The starting design is a 65-residue minibinder made of two helices joined by a loop. Its target is a DUF4369 domain-containing protein from Hymenobacter.

Target: MRTFLLFAGLLFPQLVWAQFNSFEPGSYVLVDNPTQRLEGDLKLRGCTELLVKNAKGKTTRLSPEQVQSFRLGRQKFITAGGFPVDKGLDGDTIPNAFVEQLDSGQVVLMRLHYIVDGPMMLGTNGSPMGGGSKSYTLHLLRRAGESVITPLPASGLSNGGQKFRDALIPYLTTRPDLAKLVTNKLVNTDNLLVMIRALNTGQPCDCAISYTH

Starting binder: SYEEFRRAIIKFINIIIAILKQMMREIEENGGDGENGEENLRAIRALSRMMDDLRAIKFQLAKQQ

In silico complex, binder last:
């Protein structure tokens, strides 16, 4: 019992330090030269701006139209777009953004983190204050070799819902056992990645789902 | 026994994941300390990555039956 509390104490300091490191070592691939992987210190701003710092300390800004993919540590990001975003953006279509690729195979699972600025407000002393930013997370699916991206809307306390299940089921036609777990409401955003990995590797999925309960 | 130890580790991982989820929810809804959206977004990405890693470890422990 007490040994496990010591492990938790080791994880929190690392999270805090990583959060405050603005530029991190990474690599990226440009659309114009897709066979060459370039290295640099990288920083992702929002979901549409990749900052690259060279050895001389000069910062270059790259857009999703210029970047095929990039890596920040163990995270892989790719350019994706053409999907609607309901939360915070009222169904507007994102033309191009950097999304994290979580898994790939017959189905590619991606995740978009984005911010929406709030309106300007006045503080209690009358000074101007920003209304704050709100952050949103959206999971996305795509079939290998296809360009159509399906958002997975999630709502409610369960981080799922009928729209989530309806969007997910068409991707599971090769695995009726996984589709059954989805229709039985045993899959939400918390165990989605584990299930998609099982789909892409052909592994049994029973034991992965049991651990979400 | 090894089986009891393995189950205890999985239980502990679930507790850590629950804490990380609550931290992420608070950042998403409250705008964080400095109301800096970029810092909050970086924190949310880091928390999401940590939870992904913990879920992967939990799954591997479960498979080692």

The binder's second helix makes most of the contacts. Its Leu41, Ile44 and Arg45 gather around the target's His113, its Asp52 and Arg55 form salt bridges with the target's Arg111 and Asp190, and its Phe59 rests on the target's Val194. The first helix also reaches Asp190, through Lys21, and both helices touch the target's hydrophobic N-terminal stretch.

All structures and binding effects here are computed, and would need experiments to confirm them. Each mutant is compared with the parent, meaning the best design up to that point.

## Valine at 50

Would M50V, in the second helix, be predicted to bind less well than the parent? No, about as well. The binder's Met50 lies against the target's Leu11 and Leu15, while the shorter valine reaches only Leu15. The pose shifts, trading contacts elsewhere, which may offset the loss. Methionine stays.

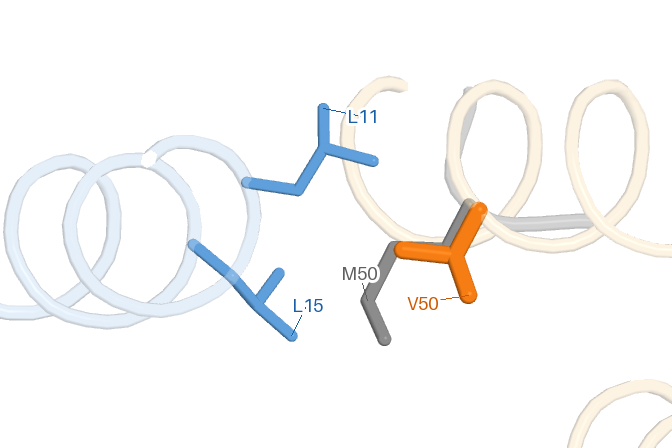
M50V beside the target's Leu11 and Leu15, with the old side chain gray, the new one orange and target residues blue. Here and below, any dashes link polar atoms that lie close in one sampled model; a bond that most other predictions lack is treated as absent in the text.

## Tyrosine at 59

Would F59Y, late in the second helix, make predicted binding worse or better? Better. Tyrosine keeps phenylalanine's contact with the target's Val194, adds packing against Asp206 and Ile209, and hydrogen-bonds to the Asp206 backbone. The binder's Ala62 also meets Ile209, though its Arg45 and Lys58 each lose a hydrogen bond. A ring with a polar tip seems to suit this hydrophobic patch bordered by backbone. The mutant becomes the parent.

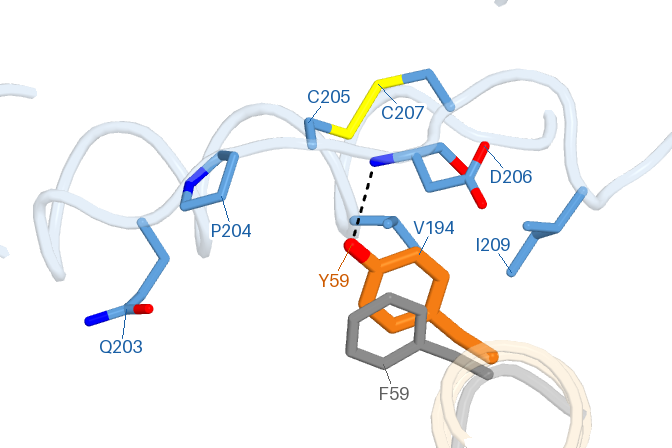
F59Y among the target's Val194, Asp206, Ile209 and neighbors.

## Arginine at 28

What does E28R, near the end of the first helix, do to computed affinity? It leaves it about the same. Glutamate rests on the target's Ser135, whereas arginine hydrogen-bonds to Thr137. Both partners are uncharged, which may be why reversing the charge matters so little. The parent keeps Glu28.

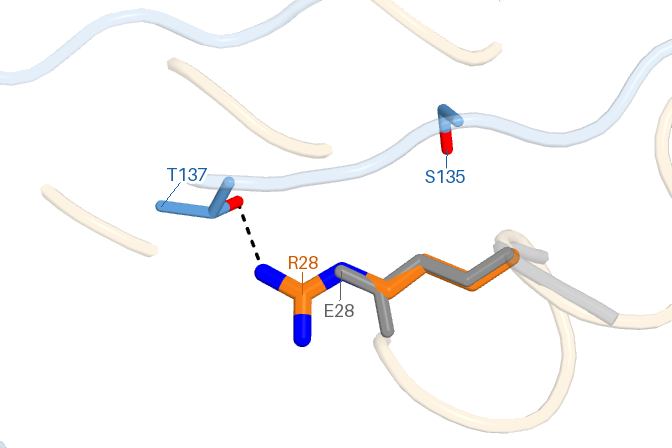
E28R next to the target's Ser135 and Thr137.

## Positions 23, 29 and 46

Which way does modelled binding move with M23R and E29D in the first helix and A46K in the second? Upward: it improves. None of the original residues has a steady target contact, and neither does Arg23. But Asp29 forms a salt bridge with the target's Lys134, and Lys46 forms one with its Glu24. The binder's Arg45 also gains contacts with the target's Leu44, Gln75 and Phe77.

The new charge pairs are a plausible explanation, though no single replacement can be credited. All three are carried forward.

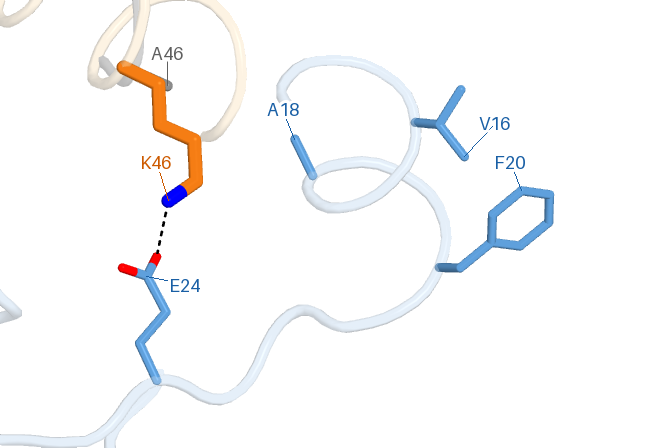
A46K with the target's Val16, Ala18, Phe20 and Glu24.

## Isoleucine at 56

Is the A56I mutant expected to bind less well than the parent? No, about equally. Alanine, in the second helix, only grazes the target's Arg197, while isoleucine settles against both Arg197 and Leu193. The binder's Gly32 meanwhile loses its hydrogen bond to the target's Ser133. The extra packing brings no clear gain, and alanine remains.

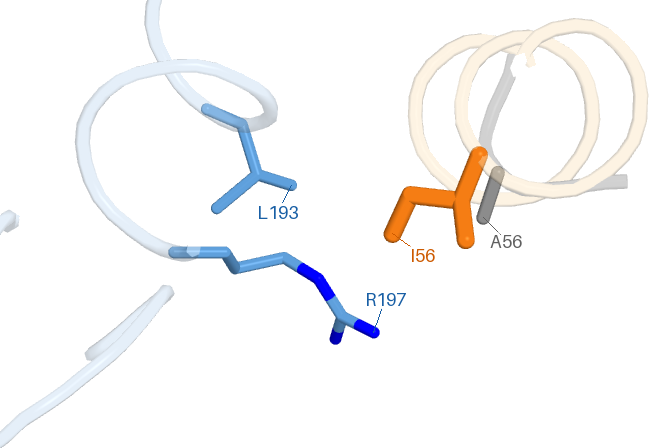
A56I facing the target's Leu193 and Arg197.

## Positions 28, 45 and 52

Would combining E28M in the first helix with R45E and D52I in the second make predicted binding worse or better? Far worse, with no reliable bound arrangement emerging.

In the parent, Glu28 pairs backbone to backbone with the target's Ser135. The binder's Arg45 hydrogen-bonds to the backbone of the target's Leu44 and Gly46 and lies against Phe77 and His113. Asp52 pairs with the target's Arg111 and touches Leu193.

Glutamate cannot donate arginine's side-chain hydrogen bonds, and isoleucine cannot form a salt bridge. Either could be costly, but the effects cannot be separated here. The mutant is dropped.

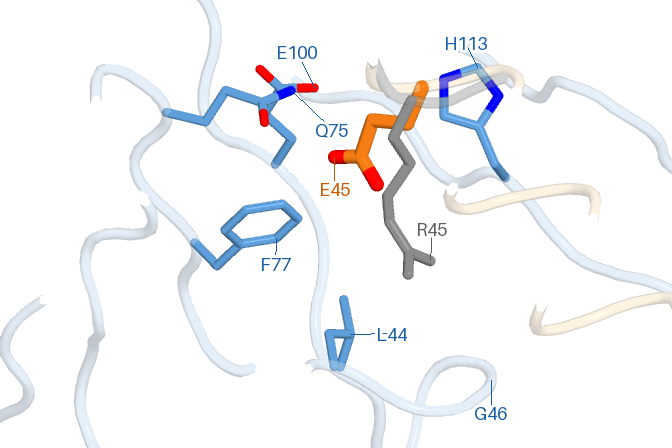
R45E laid onto the parent's pose, near the target's Leu44, Gly46, Phe77 and His113.

## Serine at 32

How does G32S, in the loop, affect computed affinity? Hardly at all. Glycine's backbone hydrogen-bonds to the target's Ser133, which the new serine only brushes. That bond appears dispensable, but serine offers no advantage and is not kept.

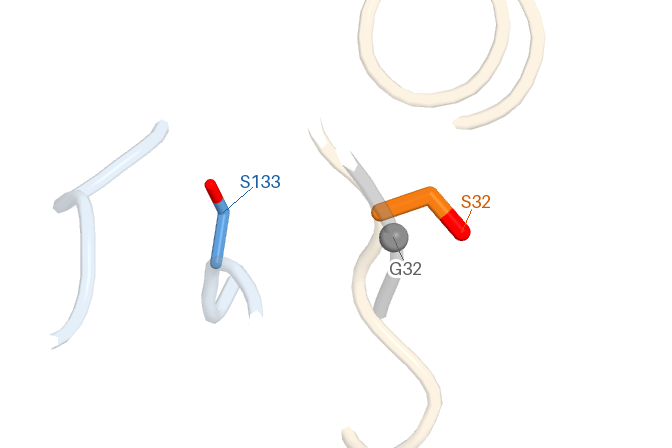
G32S beside the target's Ser133.

## Positions 41, 52 and 56

In which direction do L41F, D52E and A56R, all in the second helix, move predicted binding? Sharply downward, and the mutant cannot be placed on the target with confidence.

The parent's Leu41 fits against the target's Gly46, His113 and Tyr114, where phenylalanine may be too bulky. Glutamate keeps Asp52's charge, but its extra length could upset the pairing with the target's Arg111. Arginine at 56 might be repelled by the target's Arg197. This mutant and the earlier collapse both replace Asp52, which is suggestive without isolating it. The parent stands.

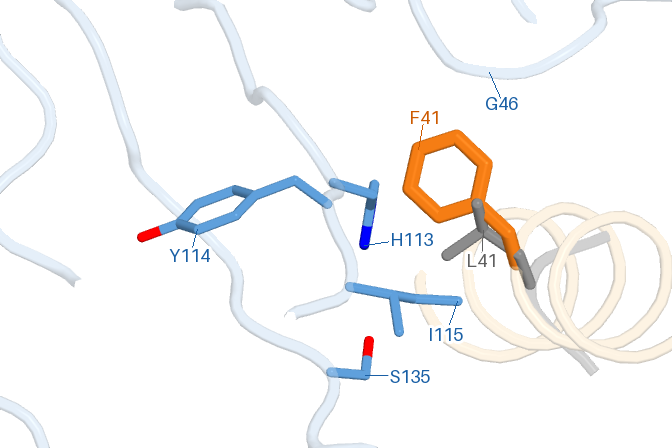
L41F near the target's Gly46, His113, Tyr114, Ile115 and Ser135.

## Isoleucine at 31

Would the loop replacement G31I be predicted to bind less well than the parent? No, it would bind better. Glycine offers only a backbone hydrogen bond to the target's Ser133. Isoleucine keeps that bond and adds packing against Ile115, Ser133, Lys134 and Ser135.

The binder's Gly32 loses its bond to Ser133, and its Leu41 loses touch with Tyr114, but covering this surface with a branched hydrophobic side chain apparently outweighs both. This mutant is the new parent.

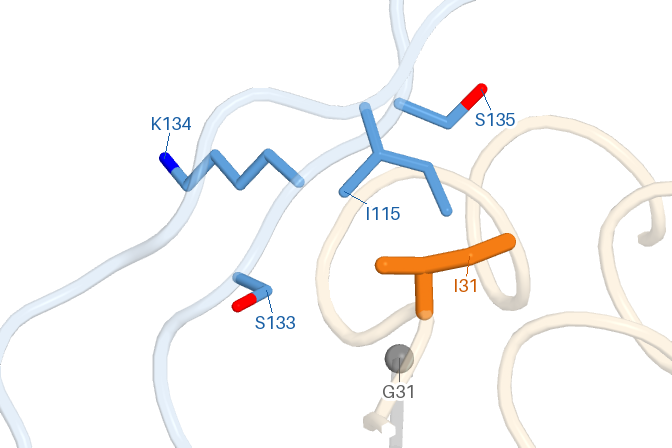
G31I against the target's Ile115, Ser133, Lys134 and Ser135.

## Glutamine at 28

Does E28Q make modelled binding worse or better? Neither. At this point in the first helix, glutamine does what glutamate does, resting on the target's Ser135, pairing with its backbone and hydrogen-bonding to Thr137. As with arginine earlier, the negative charge looks unnecessary. Glu28 is retained.

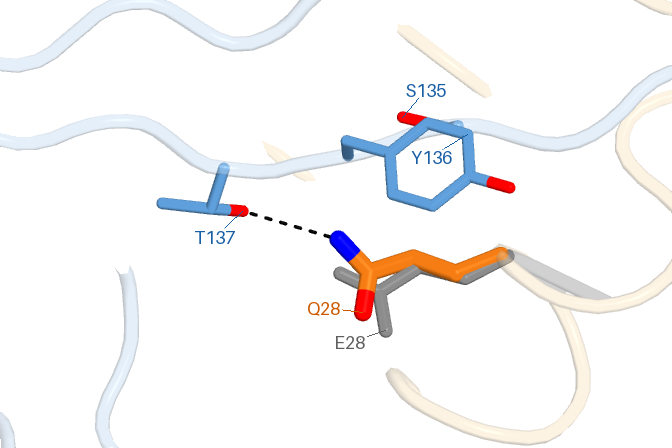
E28Q alongside the target's Ser135, Tyr136 and Thr137.

## Tryptophan at 2

What does Y2W, at the start of the first helix, do to predicted affinity? It leaves it essentially alone. Neither ring makes a lasting contact with the target, so the larger one presumably has nothing to work with. Tyrosine stays.

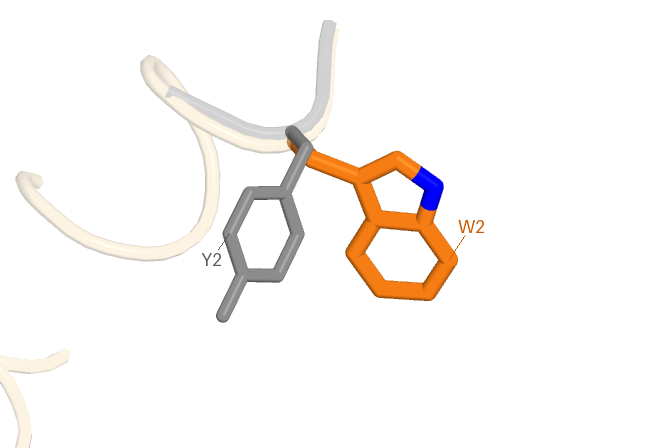
Y2W, with no target residue close enough to be drawn.

## Lysine at 38

Which way does E38K, early in the second helix, shift computed binding? There is no clear shift. Glutamate lies against the target's Arg45 and hydrogen-bonds to the Gly46 backbone. Lysine touches both residues but loses the bond.

New contacts elsewhere may compensate: the binder's Asp33 hydrogen-bonds to the target's Gly131 and Ser133, and its Glu39 pairs with the target's Lys43. The parent is unchanged.

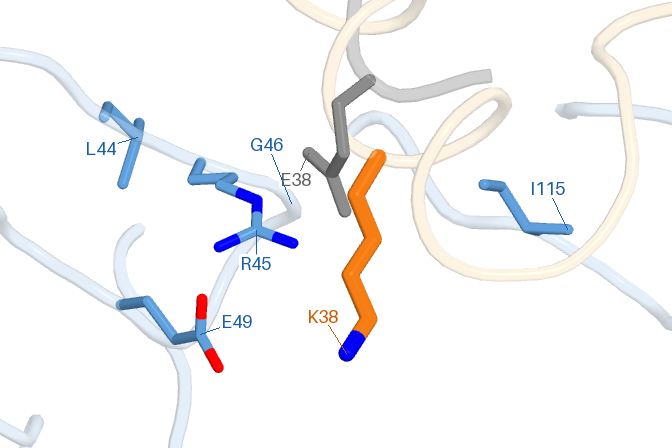
E38K near the target's Leu44, Arg45 and Gly46.

## Aspartate at 38

Would E38D be expected to bind less well than the parent? No, much the same. The shorter acid preserves the contacts with the target's Arg45 and Gly46. The binder's Arg42 gains a salt bridge to the target's Glu24, while its Glu35 loses one to the target's Arg45. Position 38 seems tolerant of both length and charge, and glutamate remains.

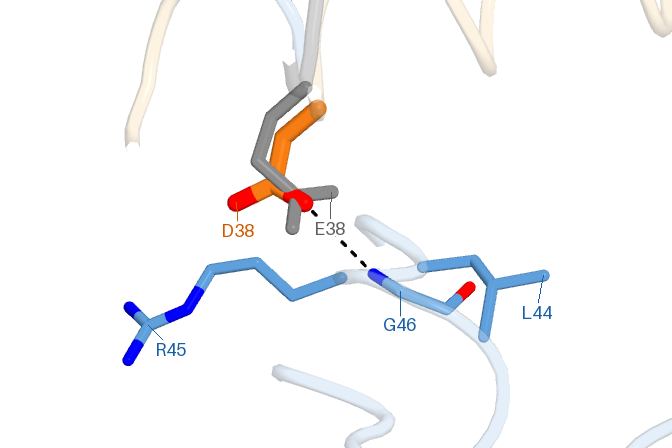
E38D with the target's Leu44, Arg45 and Gly46.

## Positions 2, 37 and 38

Would Y2W, G37R and E38D together make predicted binding worse or better? Neither, on balance. Trp2 again has no steady contact. Arg37, replacing a second-helix glycine that had none either, lies on the target's Ile115, pairs with Asp117 and hydrogen-bonds to Ser133. Asp38 forms a salt bridge with the target's Arg45, and the binder's Glu39 and Arg42 also gain partners.

However, the binder's Leu41 and Ser48 lose contact with the target's His113, and its Arg45 loses the bond to Gly46. Gains at the edge may be cancelled by losses at the center. None of these replacements is adopted.

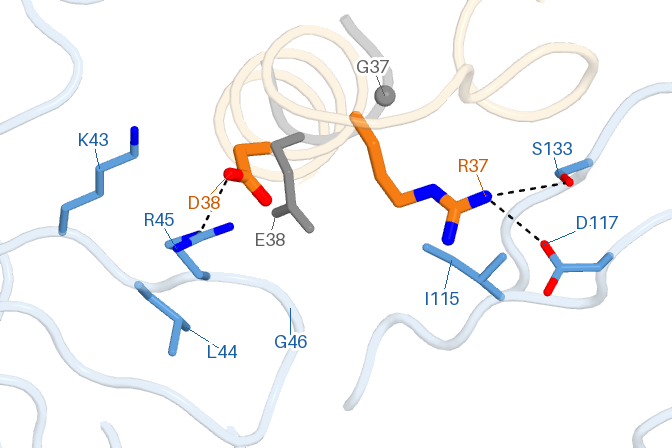
E38D and G37R near the target's Lys43, Arg45, Ile115, Asp117 and Ser133.

## Asparagine at 58

What does K58N, late in the second helix, do to modelled affinity? Very little. Lysine only skims the target's Ser210 and Thr212, and asparagine has no steady contact, so there was probably little to lose. Lys58 stays.

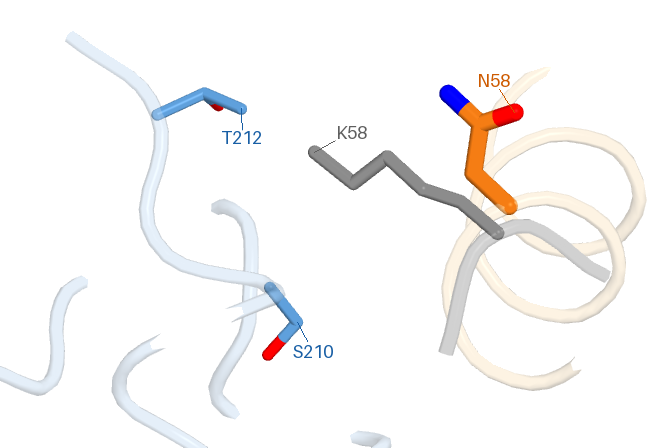
K58N near the target's Ser210 and Thr212.

## What the target wants

The best design overall is the G31I mutant, which also carries M23R, E29D, A46K and F59Y. It is predicted to bind far better than the start, with a confidently modelled interface.

Final binder: SYEEFRRAIIKFINIIIAILKQRMREIEDNIGDGENGEENLRAIRKLSRMMDDLRAIKYQLAKQQ

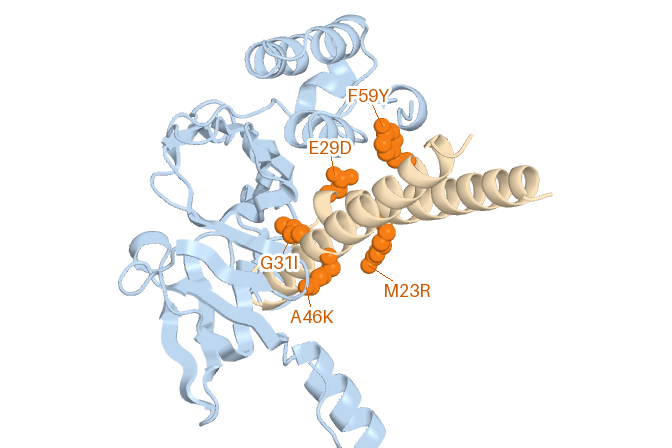
The final complex, with the target pale blue, the binder pale orange and side chains that differ from the start as orange spheres.

The predictions favor a second helix anchored around the target's His113, with aliphatic side chains at binder positions 41 and 44, serine at 48, and arginine at 45 to reach the target's backbone. On either side, they favor a branched hydrophobe at 31 against the target's Ile115, and tyrosine at 59 to combine packing with a hydrogen bond to Asp206.

Complementary charges line the modelled interface. The binder's Lys21 and Arg55 meet the target's Asp190, and its Lys46 meets Glu24. Its Glu35, Asp52 and Asp53 meet the target's Arg45, Arg111 and Arg74, respectively. These pairs look worth keeping, although none is tested alone.

Binder positions 2, 28, 32, 38, 50, 56 and 58 accept the single replacements tried, without a clear predicted gain. The predictions argue against combinations that disturb Asp52 along with the binder's Arg45 or Leu41, and give no reward for new edge contacts that come with a looser hold on the target's His113.